# A nanobody against a Fructilactobacillus RNase H type-1 domain-containing protein

## The starting design and how it sits

The starting design is a nanobody (VHH) that lies along a strand of its target, an RNase H type-1 domain-containing protein from Fructilactobacillus. Every structure and outcome here reflects a computed view of the interface, not a laboratory measurement.

Target sequence: MFYKLYSDAAVNPINLKSSAGVLIINKHQQTQLKTILKANDNHTAEFMGCIFAFKSLINEINDNELQHVIVTYYTDSKILADSLNKKYAKKYQIYVNEIIKIENKFQQVFINWIPESQNKGAHMLAQQALHELN

Starting design: EVQLVESGGGLVQAGGSLRLSCAASGFTSSYKLSGWYRQAPGKQRVVVASIESSGSIYYPDSVKGRFTISRDNAKNTVYLQMNSLKPEDTAVYYCAKEYRRGGVLAQHWGQGTQVTVSS

Numbering is sequential along each chain and follows no antibody scheme. The binder's CDR3 loop and the framework after it pair with the target backbone to backbone, as in a β-sheet: binder L105, Q107, W109 and Q111 hydrogen-bond to target K34, Q32, Q30 and H28, respectively. Binder V104 rests against target F52 in a helix, A106 against target L33, and H108 hydrogen-bonds to target T31 and E60. The binder's N-terminal backbone adds bonds to target Q29, E60 and N62.

Each design is compared with the working design, meaning the best so far. All changes are in the binder.

## CDR1 and the CDR3 strand

The first design combines K32V in CDR1 with G103Y in CDR3. K32 has no lasting contact with the target, while the G103 backbone hydrogen-bonds to target T35. If these changes are made, the binder is predicted to bind better, and both enter the working design. V32 still makes no steady contact, and Y103 trades the backbone bond for packing against target I36. An aromatic ring covering that hydrophobic side chain is a plausible source of the gain, but neither change is tested alone.

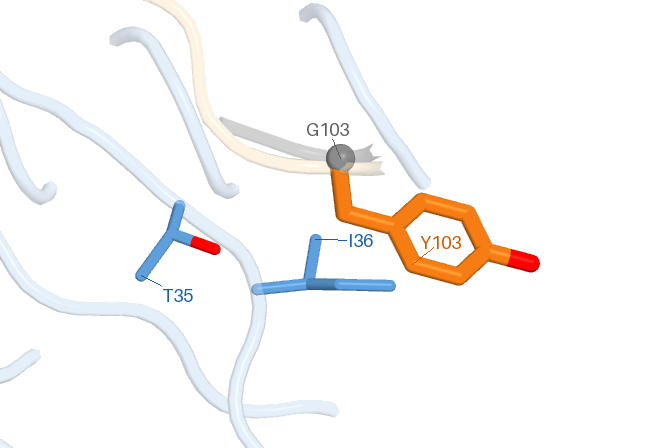
G103Y near target T35 and I36, with the old side chain in gray, the new one in orange and target residues in blue. Each close-up shows one of several predicted models, with close polar atoms joined by dashes; the discussion ignores those that don't recur across predictions.

Y103S and A106Y replace the ring on target I36 and the methyl group on target L33. This pair is flagged as probably far looser than the working design in the prediction. No reliable bound arrangement emerges, so there are no new contacts to read. Lost packing at 103, crowding at 106 or both could be responsible.

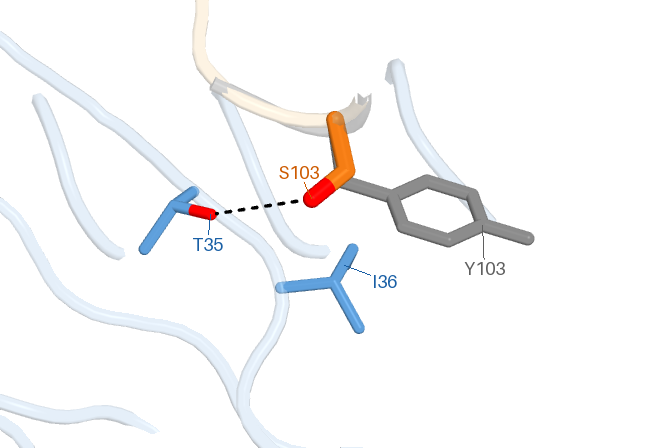
Y103S with target T35 and I36.

V104F puts an aromatic ring in place of the valine that touches target F52. It is predicted to be strongly unfavorable for binding, and the binder cannot be placed with confidence. Two phenylalanines can stack well when there is room, but the paired backbones probably hold position 104 too close to the target to admit a ring.

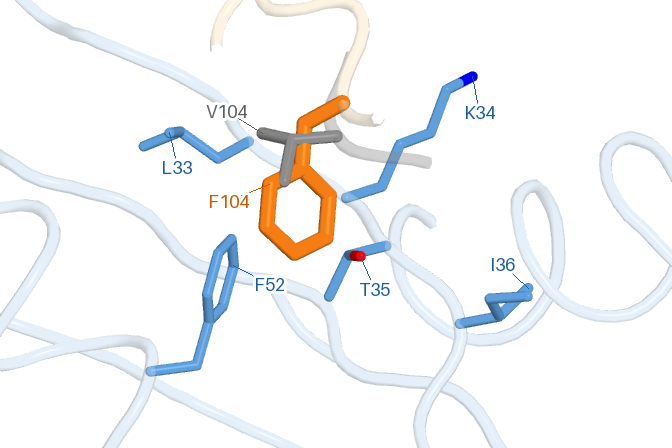
V104F laid onto the earlier design's pose, with target L33, K34, T35, I36 and F52.

R100G comes with L105F. R100 only grazes target L133, whereas L105 both pairs with the backbone of target K34 and packs against that residue. The variant's predicted binding falls far short of the working design's, with no dependable pose. Glycine may make the loop too flexible, or the rigid ring may fit poorly beside K34.

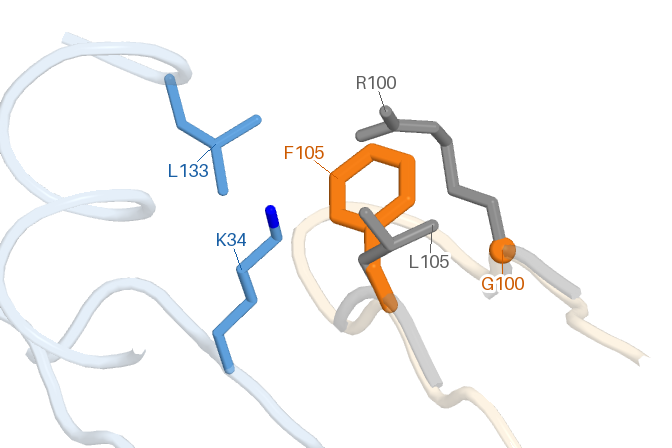
L105F and R100G with target K34 and L133.

L105I, on its own, swaps the leucine against target K34 for its isomer. The computed verdict is improved binding, and I105 is carried forward. Isoleucine keeps the backbone bond and the packing at K34, and in this structure it also reaches target L133. That extra contact does not persist in later working designs. Isoleucine also branches at the β-carbon, which suits an extended backbone, so it may help hold CDR3 in the shape needed for pairing.

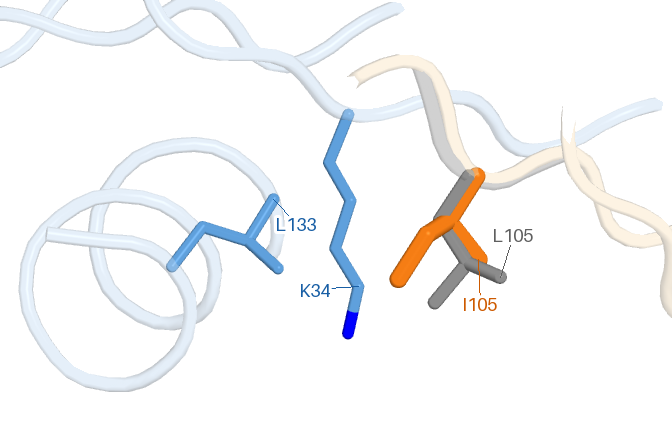
L105I beside target K34 and L133.

## The face toward target L33, T35 and F52

V104W and Q107L alter the valine on target F52 and the glutamine whose backbone pairs with target Q32. Predicted binding drops sharply, and the complex has no convincing arrangement. Tryptophan probably meets the same shortage of space as phenylalanine at 104. Leucine at 107 could in principle make the same backbone bond, but its own effect is unknown.

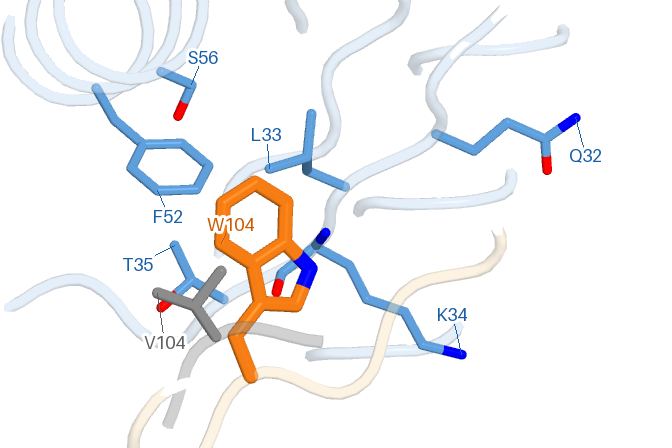
V104W laid onto the earlier design's pose, among target residues including L33, T35, F52 and S56.

V104T and A106S introduce hydroxyl groups where the binder touches target F52 and L33, with little change in size. With these changes, the binder is expected to bind better, and both join the working design. T104 still meets F52, and now also packs against target T35 and hydrogen-bonds to it. S106 sits on L33 as alanine does. Threonine has nearly the shape of valine, so it likely adds a polar bond without disturbing the fit.

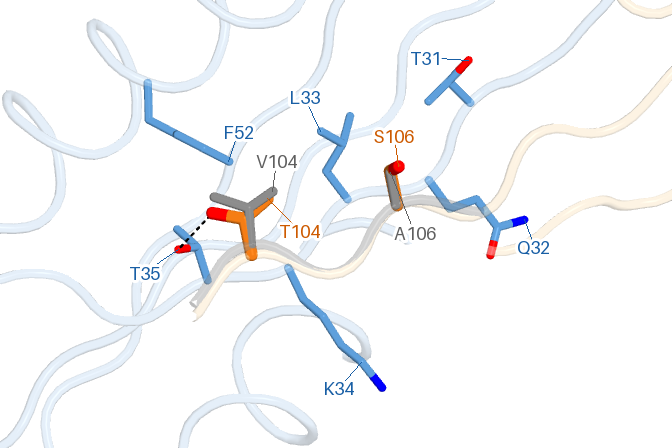
V104T and A106S with the target strand from T31 to T35 and target F52.

T104V takes away the hydroxyl that bonds to target T35 while leaving S106 in place. The prediction flags it as probably looser than the working design, so T104 stays. Valine touches target F52 but loses both the bond and the packing at T35, and farther along, binder H108 loses its hydrogen bond to target T31. This single change isolates the value of threonine, most likely through its hydroxyl.

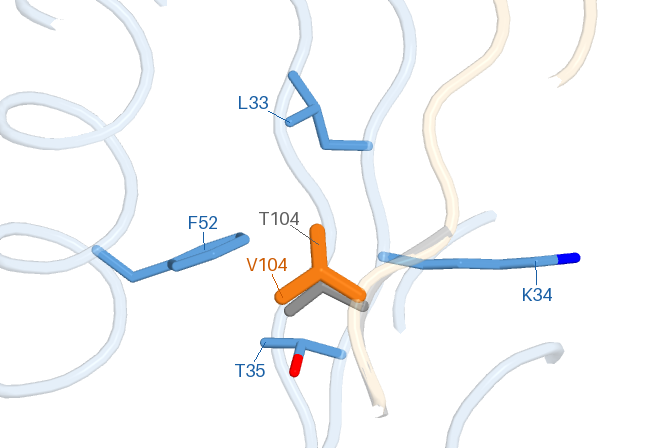
T104V with target L33, K34, T35 and F52.

## CDR1 and positions 103 to 108

Y31P in CDR1 is paired with S106A. Binder Y31 has no consistent contact with the target, and S106 lies against target L33. The pair is computed to be favorable for binding, and both changes are kept. P31 has no steady contact either and A106 touches the same leucine, so the contacts do not explain the gain. Alanine may suit a hydrophobic neighbor better than serine, or proline may stiffen CDR1 usefully.

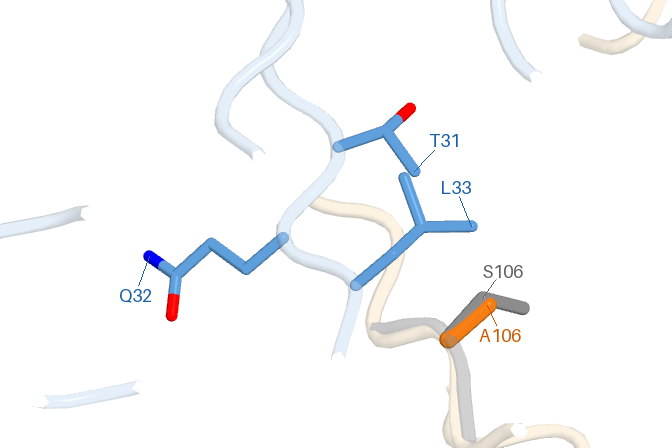
S106A beside target T31, Q32 and L33.

T104L and I105W enlarge two neighbors: the threonine that meets target T35 and F52, and the isoleucine on target K34. In modelled binding, this variant underperforms the working design by a wide margin. L104 retains F52 but gives up the hydrogen bond and packing at T35, while W105 keeps the backbone bond and packing at K34. The loss at T35 echoes T104V and probably contributes, though the added bulk at either position may also cost something.

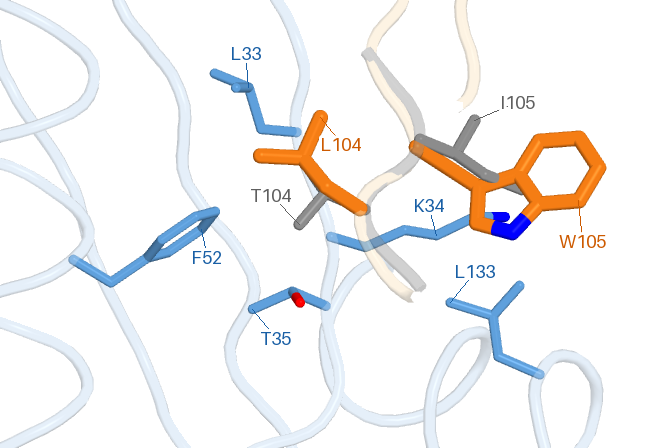
I105W and T104L with target L33, K34, T35, F52 and L133.

Y103A and H108L replace the tyrosine on target I36 and the histidine that touches and hydrogen-bonds to target T31. The predicted verdict is reduced binding. A103 makes a backbone bond to target T35, as the starting glycine does, but no longer covers I36. L108, whose side chain cannot hydrogen-bond, leans on target Q29 instead, and binder Q111 loses its backbone pairing with target H28. Both ends of the paired stretch seem to suffer, so the loss cannot be assigned to one change.

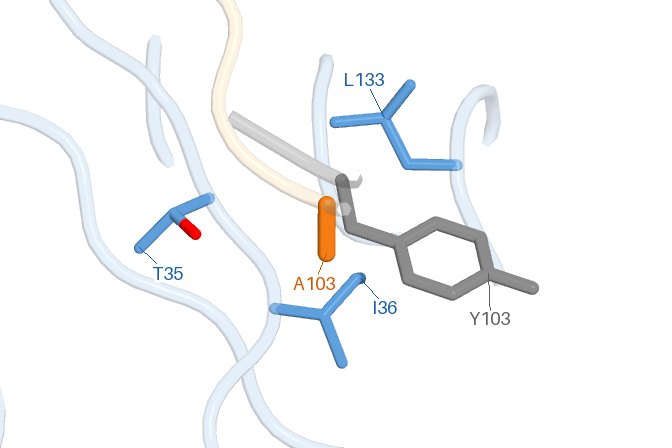
Y103A with target T35, I36 and L133.

A106H alone puts an imidazole ring on the small side chain facing target L33. Computed binding goes down steeply. H106 still touches L33 and gains no other partner, so the contacts alone do not account for the drop. The likely reading is that this spot has room for alanine or serine, and that a larger polar ring strains the pairing on either side.

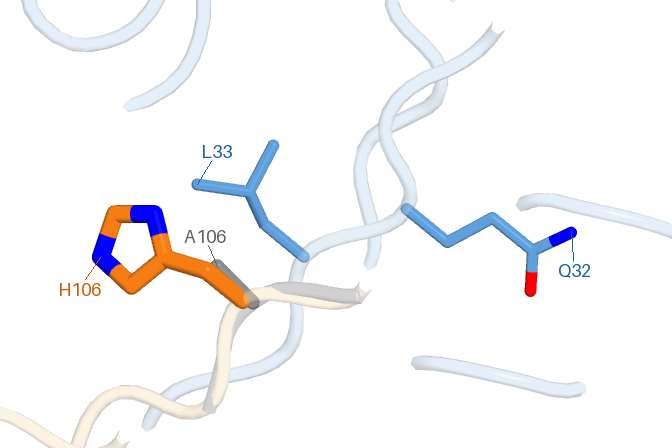
A106H beside target Q32 and L33.

## CDR3 around target L133 and the strand

R100Y and Y103L exchange the arginine that brushes target L133 and the tyrosine on target I36. If both are made, the binder is predicted to bind far worse, and its position on the target becomes uncertain. Leucine is hydrophobic but may not reproduce the broad, flat surface of tyrosine. Removing the charged arginine could equally upset the loop.

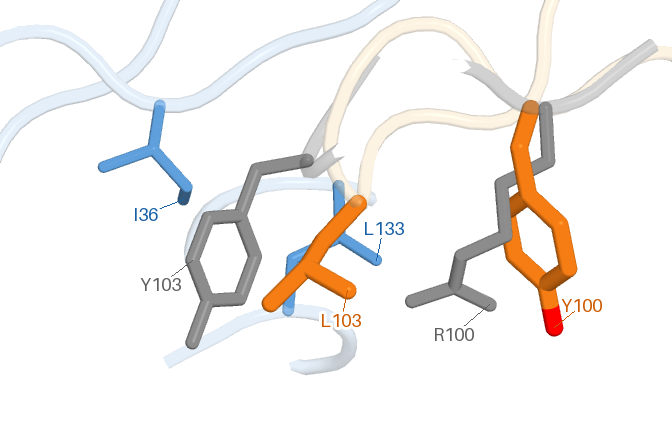
Y103L and R100Y laid onto the earlier design's pose, with target I36 and L133.

R100V and A106L place aliphatic side chains at the glancing contact with target L133 and the alanine's contact with target L33. This design is flagged as probably much looser in predicted binding, and it yields no trustworthy pose. Leucine against leucine is a good chemical match, but the result fits the size limit suggested by A106H. R100V may share the responsibility.

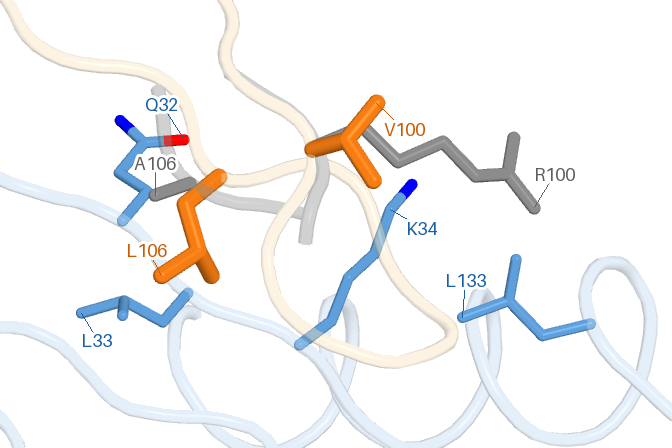
A106L and R100V laid onto the earlier design's pose, with target Q32, L33, K34 and L133.

I105Y and A106Q change the adjacent residues that lie on target K34 and L33. The combination is modelled as highly unfavorable for binding, and the binder finds no clear seat. Glutamine is flexible but may still be too long for position 106, and tyrosine gives up the β-branching at 105.

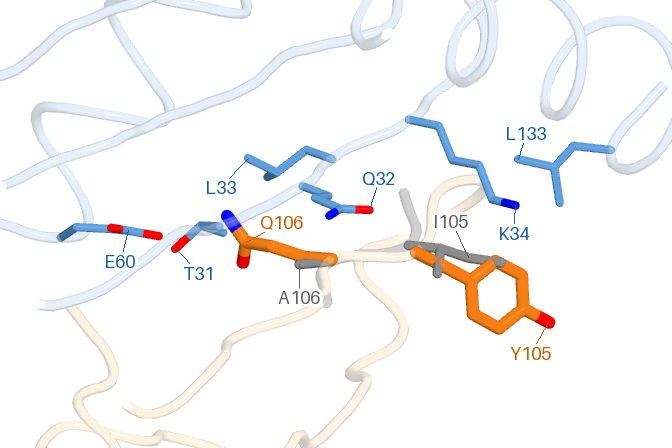
I105Y and A106Q laid onto the earlier design's pose, with target T31 to K34, E60 and L133.

The next design combines I105Y with A106N, a shorter amide, at the same contacts with target K34 and L33. Its expected binding trails far behind the working design's, again without a reliable pose. Asparagine is still larger than serine and is a poor strand former, either of which could matter. Because both amide designs carry Y105, the tyrosine could also explain both results.

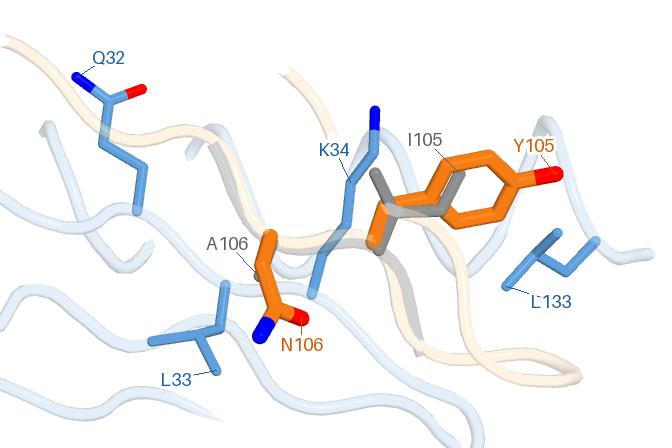
I105Y and A106N with target Q32, L33, K34 and L133.

Y103M and T104S replace the ring on target I36 with a flexible chain and trim a methyl group from the threonine on target T35 and F52. The computed verdict is greatly reduced binding. M103 only skims target T35, I36 and L133. S104 keeps the hydrogen bond to T35 and the contact with F52, but no longer packs against T35. A new salt bridge between binder R101 and target E60 does not make up the difference. This suggests that close packing at 103, 104 or both matters even when the hydrogen bond survives.

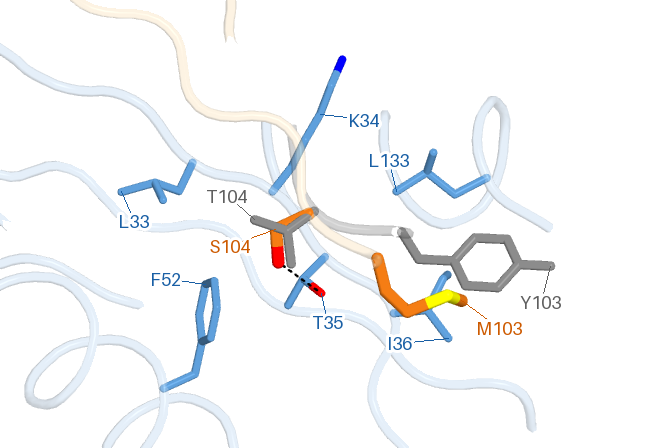
T104S and Y103M with target L33 to I36, F52 and L133.

## The whole interface

The best design overall is the working design reached with Y31P and S106A. It differs from the start by Y31P, K32V, G103Y, V104T and L105I, with position 106 back at alanine. It is predicted to bind far better than the starting design, and its interface is modelled with confidence.

Final design: EVQLVESGGGLVQAGGSLRLSCAASGFTSSPVLSGWYRQAPGKQRVVVASIESSGSIYYPDSVKGRFTISRDNAKNTVYLQMNSLKPEDTAVYYCAKEYRRGYTIAQHWGQGTQVTVSS

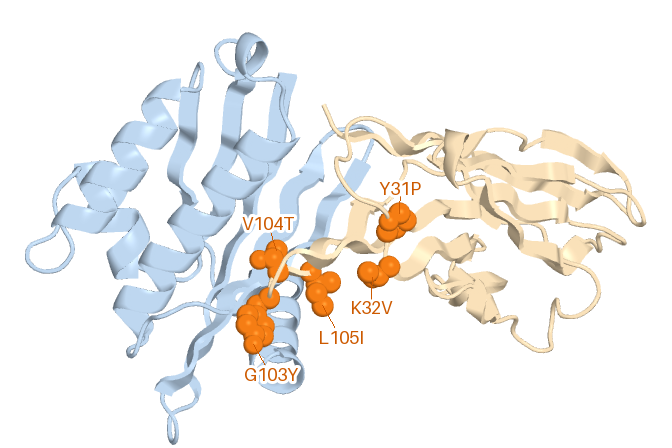
The whole final complex, with the target in pale blue, the binder in pale orange and the side chains that differ from the start as orange spheres.

## What the target wants from a binder

The predictions favor a binder that pairs with the target backbone from H28 to K34, through binder positions 105, 107, 109 and 111, with further backbone bonds from its N-terminus. On that scaffold, the clearest preferences come from single changes. Position 104 favors threonine, which is compact enough to sit against target F52 and can hydrogen-bond to target T35. Position 105 favors β-branched isoleucine over leucine against target K34. Position 106 favors a very small side chain against target L33, with alanine in the best design and serine also accommodated.

Other preferences rest on paired changes and are less certain. The best design has tyrosine at 103 over target I36, histidine at 108 bonded to target T31, and P31 and V32 in CDR1, which make no steady contact. Binder R100 is worth keeping as a precaution, since every design that replaces it fares much worse, though always alongside another change.

Above all, the predictions argue against added bulk from 104 to 106. Every design with an aromatic ring at 104 or 105, or with anything larger than serine at 106, is predicted to bind far worse. Along this strand they favor small adjustments of shape and polarity that leave the backbone pairing intact.